Researcher: The target is dTDP-4-dehydrorhamnose reductase from Tessaracoccus coleopterorum.

Target sequence: MYGQTKAAGEALVTTVPRHYLVRTSWVIGDGPNFVATMAGLAARGVTPTVVDDQYGRLTFTDELAAGIVHLLAGRPAYGTYHLTGAGPVQSWADIAADVYELCGRPRADVTPVSTATYAAGKQTAPRPQHSALSLDKIAATGFTPRPVAESLRAYLAELTRAD

Starting minibinder sequence: GEFDFDFGGFAPPPPEPLDDDDDPNKLVVDVTIQNENDPDRARAFRIVADLDDGGRLRIKRIEEISPAEAFANRDRLHLVITADDDFRARFR

Modelled complex:
């Protein structure tokens, strides 16, 4: 099975002595994403419902790139690393409220909802309830990701200026 | 953007002499980017770059390759990025 897994790069990469496997989650980049969607809704005065029982930390692609450059330049011990933004673990509802506040809207415009209520009657892929990844290993190599709150503010400032 | 990933400026790739891992300022790395929830759509790239004294990568060439080709040379440095969803990045 593992020898025929088309996208099991994780299984294949472990057979290569000189490798880095970077696991990340909740990536926010240049294309369509949750943060850009919430910012657009805030600008239109929409009051959304957002899941409040799925937790993690956002990873902005600038931070992902910075951590990758750190690994490739410094070449610490090969193996698996986690890389996300730093700071407190947040639900999607917490993040949406942060975006709303940064966009000049009340946090209360975001209505939190459970995953079960949100998914009622829908065919959706299961989502993990907990997606936060420990950053201890990459921090030990000398790379400290920026706090999500700082990156979020910078991202929104750039997003509104580009418009 | 003309690229899904942009680790620097756009440039047509000249043929470069093959420098391997003996030169700490020259880097050839095979990169696989995958969504753990949809691994059949993984994409792979061969990146040739220089590292300057400040640790900044200067991309000389990016070539999209198949995921299988990315693991054909077991002596090359490999980087796999695994995310829990699709993303698009422009890295500068």
């Amino acid at each position: 099975m593992y020898g025929q897994t088309k996208a099991a790069g994780e299984a294949l990469v472990t057979t290569v002595p000189r490798h880095y496997l970077v696991r990340t989650s909740w990536v926010i980049g240049d294309g369509p994403n949750f943060v850009a969607t919430m910012a657009g809704l805030a600008a239109r005065g929409v009051t959304p419902t957002v899941v409040d029982d799925q937790y993690g930390r956002l990873t902005f692609t600038d931070e992902l790139a910075a951590g990758i450059v750190h690994l490739l330049a410094g070449r610490p011990a090969y193996g698996t690393y986690h890389l996300t933004g730093a700071g407190p673990v947040q639900s999607w509802a917490d993040i949406a409220a942060d975006v709303y506040e940064l966009c000049g809207r009340p946090r209360a415009d975001v209505t939190p909802v459970s995953t079960a209520t949100y998914a009622a009657g829908k065919q959706t892929a299961p989502r993990p309830q907990h997606s936060a990844l420990s950053l201890d290993k990459i921090a030990a190599t000398g790379f400290t990701p920026r706090p999500v709150a700082e990156s979020l503010r910078a991202y929104l400032a750039e997003l509104t200026r580009a418009d | 953007g003309e690229f899904d990933f942009d680790f620097g400026g756009f440039a047509p790739p000249p043929p470069e002499p093959l420098d391997d891992d003996d030169d700490p300022n020259k880097l050839v790395v095979d990169v696989t980017i995958q969504n753990e929830n949809d691994p059949d759509r993984a994409r792979a790239f061969r990146i040739v770059a220089d590292l300057d004294d400040g640790g900044r990568l200067r991309i000389k060439r990016i070539e999209e390759i198949s995921p299988a080709e990315a693991f054909a040379n077991r002596d090359r440095l490999h980087l796999v990025i695994t995310a829990d969803d699709d993303f698009r990045a422009r890295f500068r």

Modeller: All structures and binding effects here are predicted from modelled interfaces, not measured.

Researcher: Does the binder change V29W improve binding over the starting design?

Modeller: No, predicted binding declines, so valine stays. On the binder's first strand, both valine and tryptophan rest against target L72, so the large ring finds no new partner. Binder R74 also loses its hydrogen bond to target T15, which may contribute.

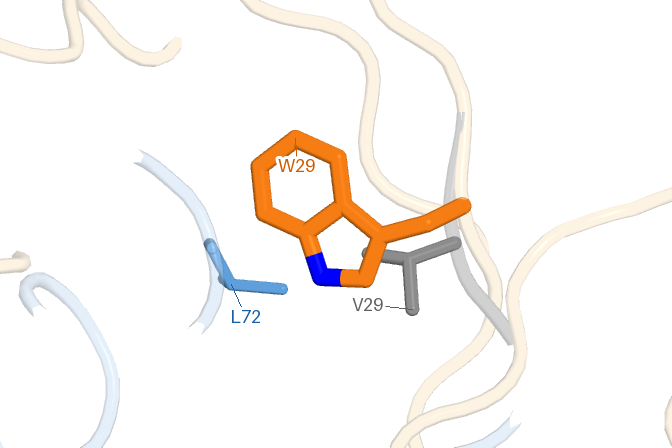
V29W beside target L72, with the old side chain gray, the new one orange and the target blue. These views use one predicted model apiece and draw its polar contacts as dashes; only those that persist from model to model count as bonds in the text.

Researcher: Do E16T and D21E together reduce the binder's hold?

Modeller: No, the modelled hold is about the same, and neither is kept. These loop positions make no lasting contact with the target before or after. Binder P39 gains a contact with target T5, without evident benefit.

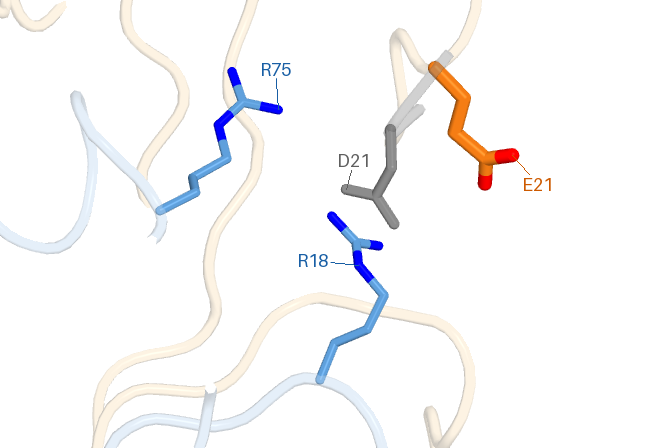
D21E with target R18 and R75.

Researcher: Does L79I with A83L improve affinity?

Modeller: No, predicted affinity drops sharply, and the pair is discarded. Both sit on the binder's fourth strand, which pairs with a target strand. Residue 79 keeps target Y20 but trades I68 for L72, while leucine 83 presses on target V27, which alanine only grazed. The binder shifts, losing hydrogen bonds to target T15 and W26. Added bulk at 83 may displace it, though neither change is tested alone.

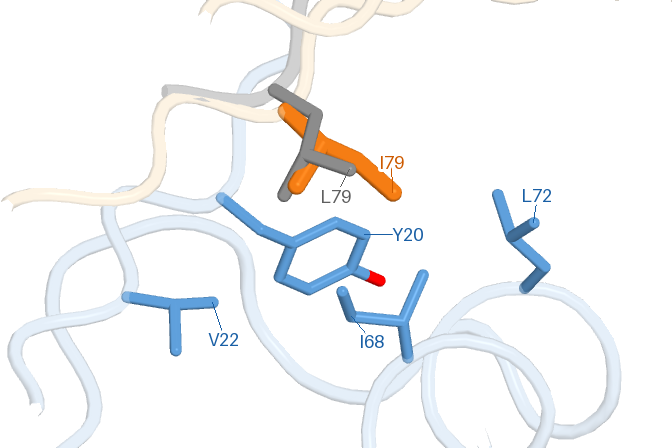
L79I with target Y20, V22, I68 and L72.

Researcher: Against the best design so far, does the candidate with L51I and E63R bind better?

Modeller: No, computed binding is on a par, so neither carries forward. On the second strand, isoleucine 51 meets target A73 just as leucine does. Position 63, on the third strand, has no stable target partner with either charge.

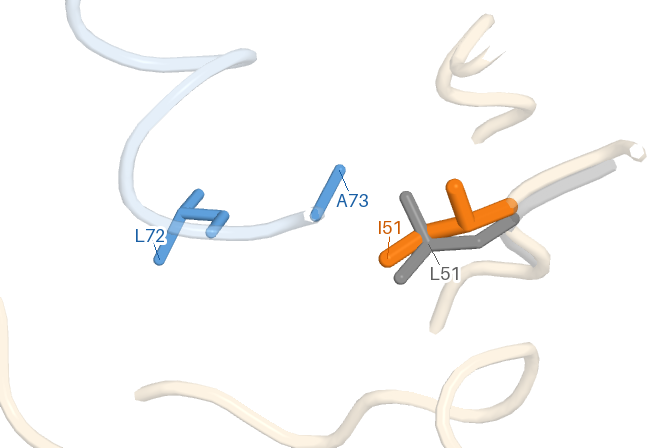
L51I with target L72 and A73.

Researcher: Does V80A weaken the hold?

Modeller: No, the predicted hold becomes firmer, making this the best design so far. In the middle of the fourth strand, alanine keeps the backbone hydrogen bonds to target Y20 and V22 and the contact with V13, giving up L21. Elsewhere, binder F71 reaches target V16, binder L79 reaches target L72, and binder P39 reaches target T5. The smaller side chain may let the surrounding surfaces settle closer.

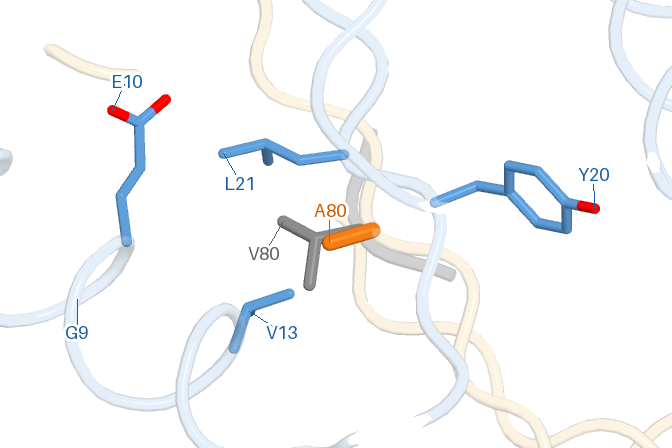
V80A with target G9, E10, V13, Y20 and L21.

Researcher: Does adding F71K and H78I improve affinity?

Modeller: No, expected affinity falls steeply, and both are dropped. F71, on the binder's helix, covers target L12, V13 and V16, a hydrophobic patch that charged lysine abandons. On the fourth strand, H78 touches target V13 and V16 and pairs with the backbone of R18 and Y20. In the shifted complex, isoleucine meets only target H19. Lost packing and lost strand pairing could both matter.

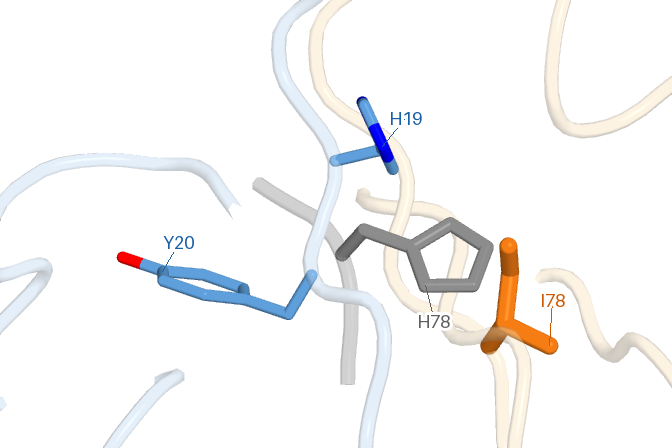
H78I with target H19 and Y20, the old binder overlaid on the new pose.

Researcher: Does the I81T candidate bind better than the best design so far?

Modeller: No, predicted binding declines greatly, so isoleucine stays. This fourth-strand residue lies against target I68. With threonine, the binder cannot be placed reliably, so its new contacts are unknown. A smaller, polar side chain plausibly suits this hydrophobic spot poorly.

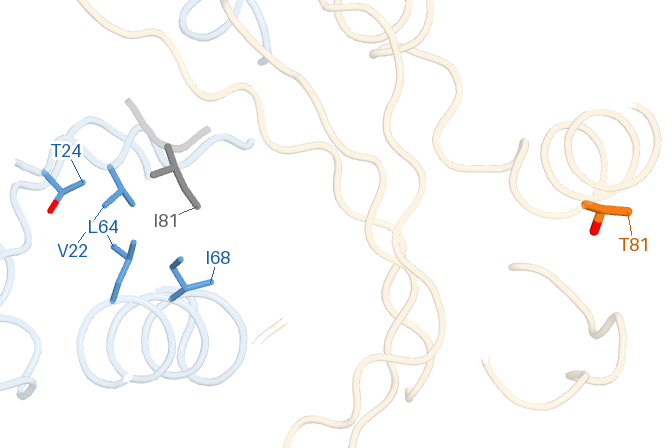
I81T overlaid on the earlier design's pose, with target V22, T24, L64 and I68.

Researcher: Do P39I and G55V reduce the hold?

Modeller: Yes, the modelled hold is reduced, and neither is kept. Loop residue 39 moves from target T5 to G9. On the third strand, glycine 55 skims target A73, and valine only skims V69 and A73. The binder shifts, and its E36 gains a salt bridge to target K6. These contacts do not clearly explain the decline.

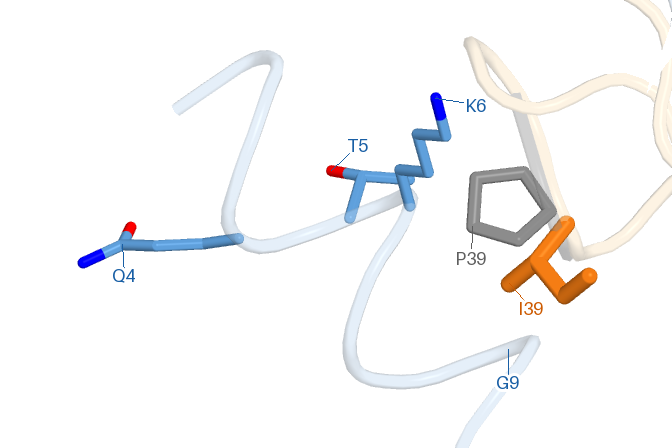
P39I with target Q4, T5, K6 and G9.

Researcher: Does R76M with R88N raise affinity?

Modeller: No, predicted affinity drops a long way, so both loop arginines stay. Residue 76 only brushes target V16 and R18 in either form, while residue 88 swaps glancing contacts with target G29, D30 and T61 for one with Y118. The binder repositions, its F87 meeting target N33 and F34 and its F71 leaving target V16. That rearrangement may be the cost, since the direct contacts explain little.

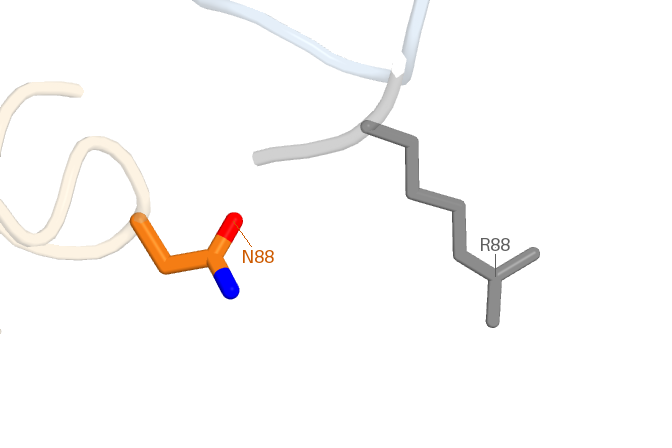
R88N, the old binder overlaid on the new pose, with no target residue near enough to draw.

Researcher: Does the candidate with E36R and A89L improve on the best design so far?

Modeller: Yes, predicted binding improves, and both loop changes join V80A. Glutamate 36 rested on target K6. With the binder shifted, arginine lies against target E10 and R23 and hydrogen bonds to the backbone of T24. The nearby acidic E10 may offset its like charge with R23. Leucine 89 reaches target L64, where alanine had no steady partner. Binder I81 also gains target L64, and binder Q34 gains target G9, while binder P39 leaves target T5. Either change, or both, could be responsible.

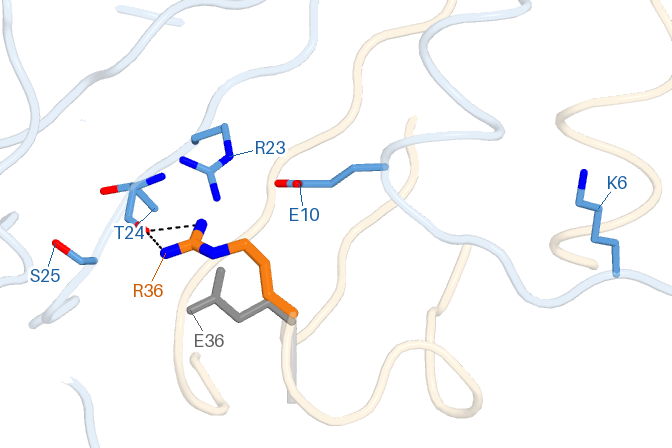
E36R with target K6, E10, R23, T24 and S25.

Researcher: Does L27I loosen the hold?

Modeller: No, the computed hold is essentially unaffected, and leucine stays. On the first strand, leucine sits against target L72, whereas isoleucine just grazes L72 and R75. Close packing here seems dispensable, perhaps because other binder residues also cover target L72.

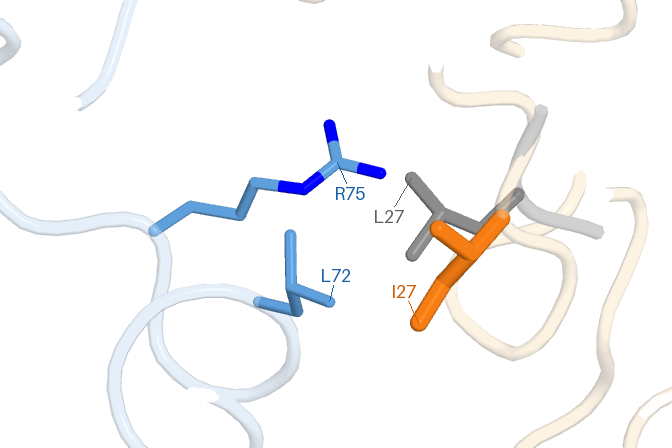
L27I with target L72 and R75.

Researcher: Does L77R improve affinity?

Modeller: No, predicted affinity is steady, so it is not adopted. This loop leucine touches target R18, Y20 and Y78. Arginine exchanges Y20 for R75 and hydrogen bonds to Y78, but brings its positive charge near target R18 and R75. Binder D21 also gains a salt bridge to target R18. The gains and the repulsion may cancel.

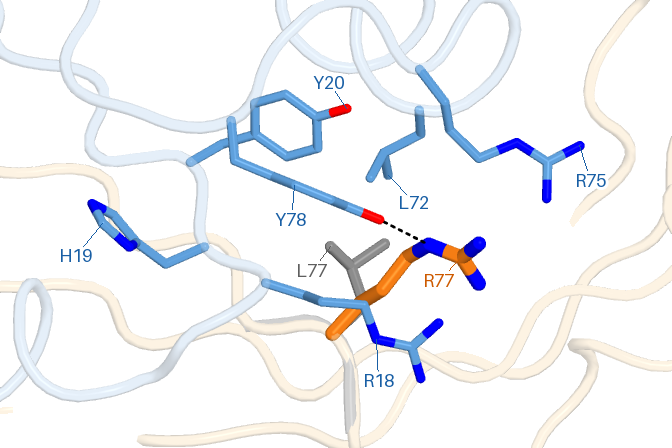
L77R with target R18, H19, Y20, L72, R75 and Y78.

Researcher: Does the T82S candidate bind better than the best design so far?

Modeller: No, modelled binding is comparable, and threonine stays. On the fourth strand, serine preserves the contact and hydrogen bond with target E10, along with backbone pairing to target V22 and T24. Threonine's extra methyl group appears to add little.

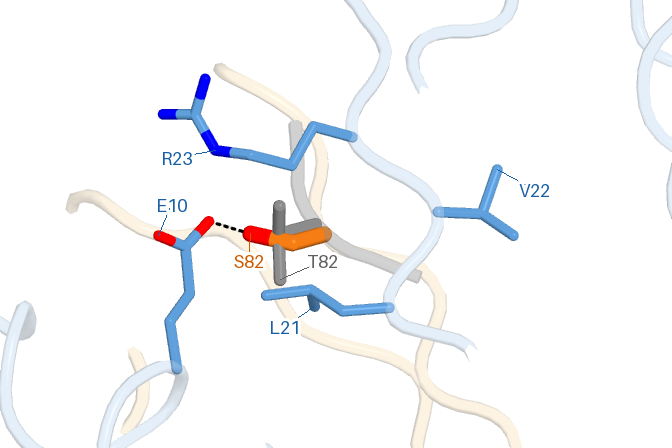
T82S with target E10, L21, V22 and R23.

Researcher: Do F71A and T82Y reduce the hold?

Modeller: Yes, the predicted hold is weaker, and both are set aside. Alanine 71 retains target L12 but cannot reach V13 or V16. Tyrosine 82 keeps the backbone pairing and still touches target E10, but loses the hydrogen bond to it. Binder R36 also comes away from target E10 and R23. Thinner hydrophobic cover and disturbed polar contacts are both plausible causes.

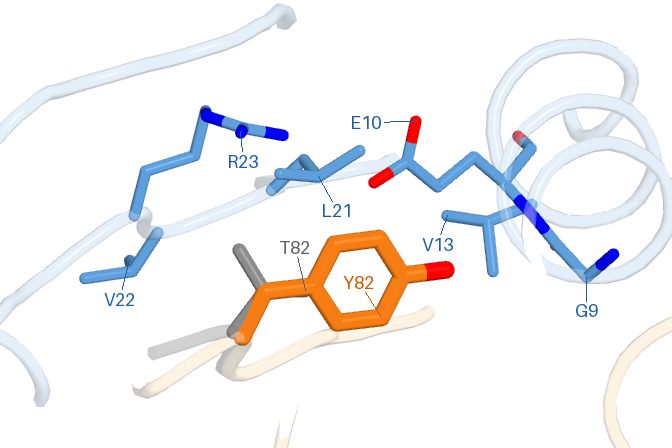
T82Y with target G9, E10, V13, L21, V22 and R23.

Researcher: Does L79V increase affinity?

Modeller: No, expected affinity is about level, so leucine stays. Valine keeps target Y20 and L72 but loses I68, while binder L77 picks up target L72. This tolerance hints that losing I68 was not the main trouble in the L79I and A83L candidate, although the surrounding design now differs.

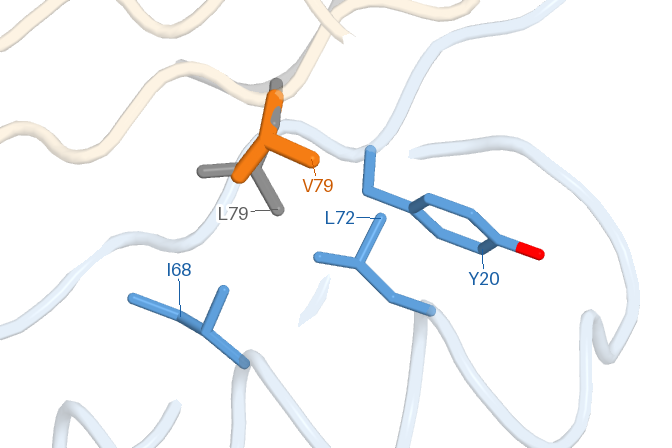
L79V with target Y20, I68 and L72.

Researcher: Does F5L give better binding than the best design so far?

Modeller: No, predicted binding is much the same, and the change is not kept. Neither side chain, in the loop near the binder's N terminus, engages the target consistently.

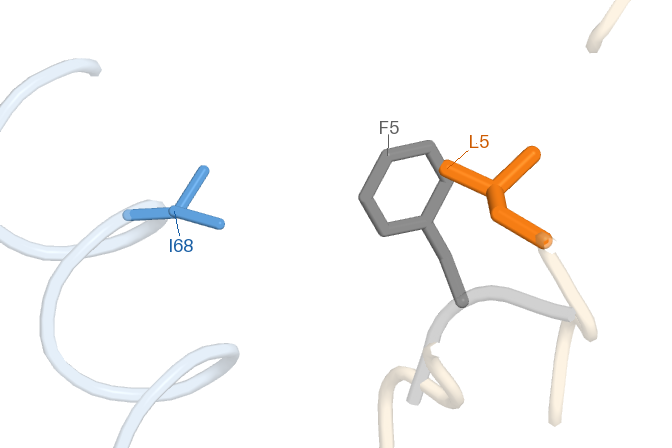
F5L with target I68.

Researcher: Does D4V combined with L27I weaken the hold?

Modeller: No, the modelled hold hardly differs, and neither carries forward. Loop position 4 has no lasting target contact as aspartate or valine. Isoleucine 27 again replaces leucine's packing against target L72 with a light touch on L72 and R75.

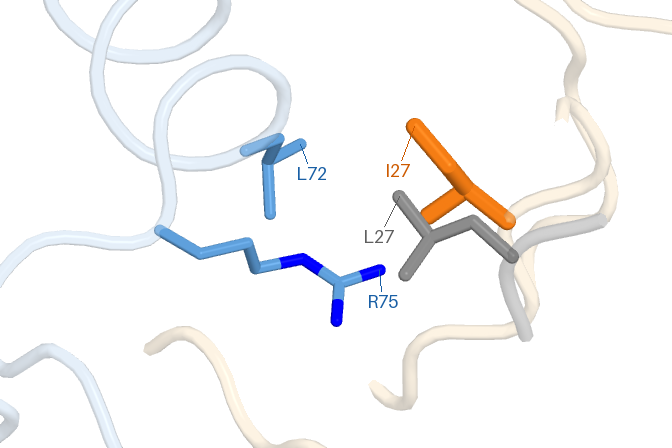
L27I with target L72 and R75.

Researcher: Which design is best overall?

Modeller: The one carrying E36R, V80A and A89L. It is predicted to bind better than the start, with a confidently modelled interface.

Its sequence: GEFDFDFGGFAPPPPEPLDDDDDPNKLVVDVTIQNRNDPDRARAFRIVADLDDGGRLRIKRIEEISPAEAFANRDRLHLAITADDDFRLRFR

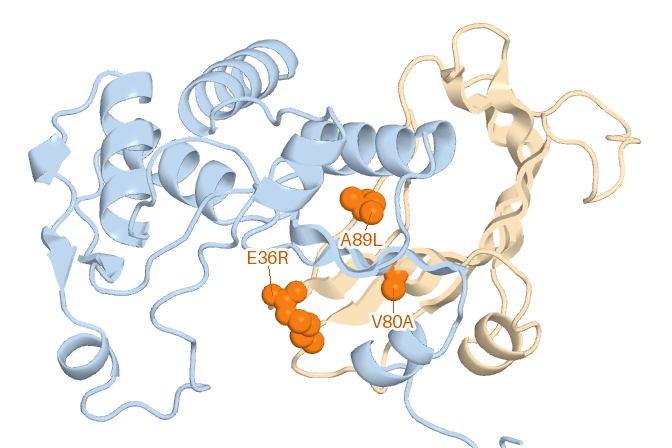
The whole final complex, with the target pale blue, the binder pale orange and the side chains changed by E36R, V80A and A89L as orange spheres.

Researcher: What does this target want from a binder?

Modeller: The predictions favor a binder strand, residues 78 to 82, paired with the target backbone from R18 to T24. Along it, they favor a small alanine at 80, hydrophobic isoleucine at 81 against target L64 and I68, and threonine or serine at 82 to hydrogen bond with target E10. Either leucine or valine serves at 79.

Around that strand, they favor a large hydrophobic residue at binder 71 over target L12, V13 and V16, and histidine at 78, though both are changed only in pairs. Aliphatic side chains at binder 27, 29, 51 and 57 cover target V69, L72 and A73. Arginine 36 near target E10 and leucine 89 on target L64 are favored together.

The predictions argue against tryptophan at 29 and threonine at 81. They also disfavor the paired changes that remove F71, combine L79I with A83L, combine P39I with G55V, or replace both R76 and R88, so even lightly contacting positions deserve care.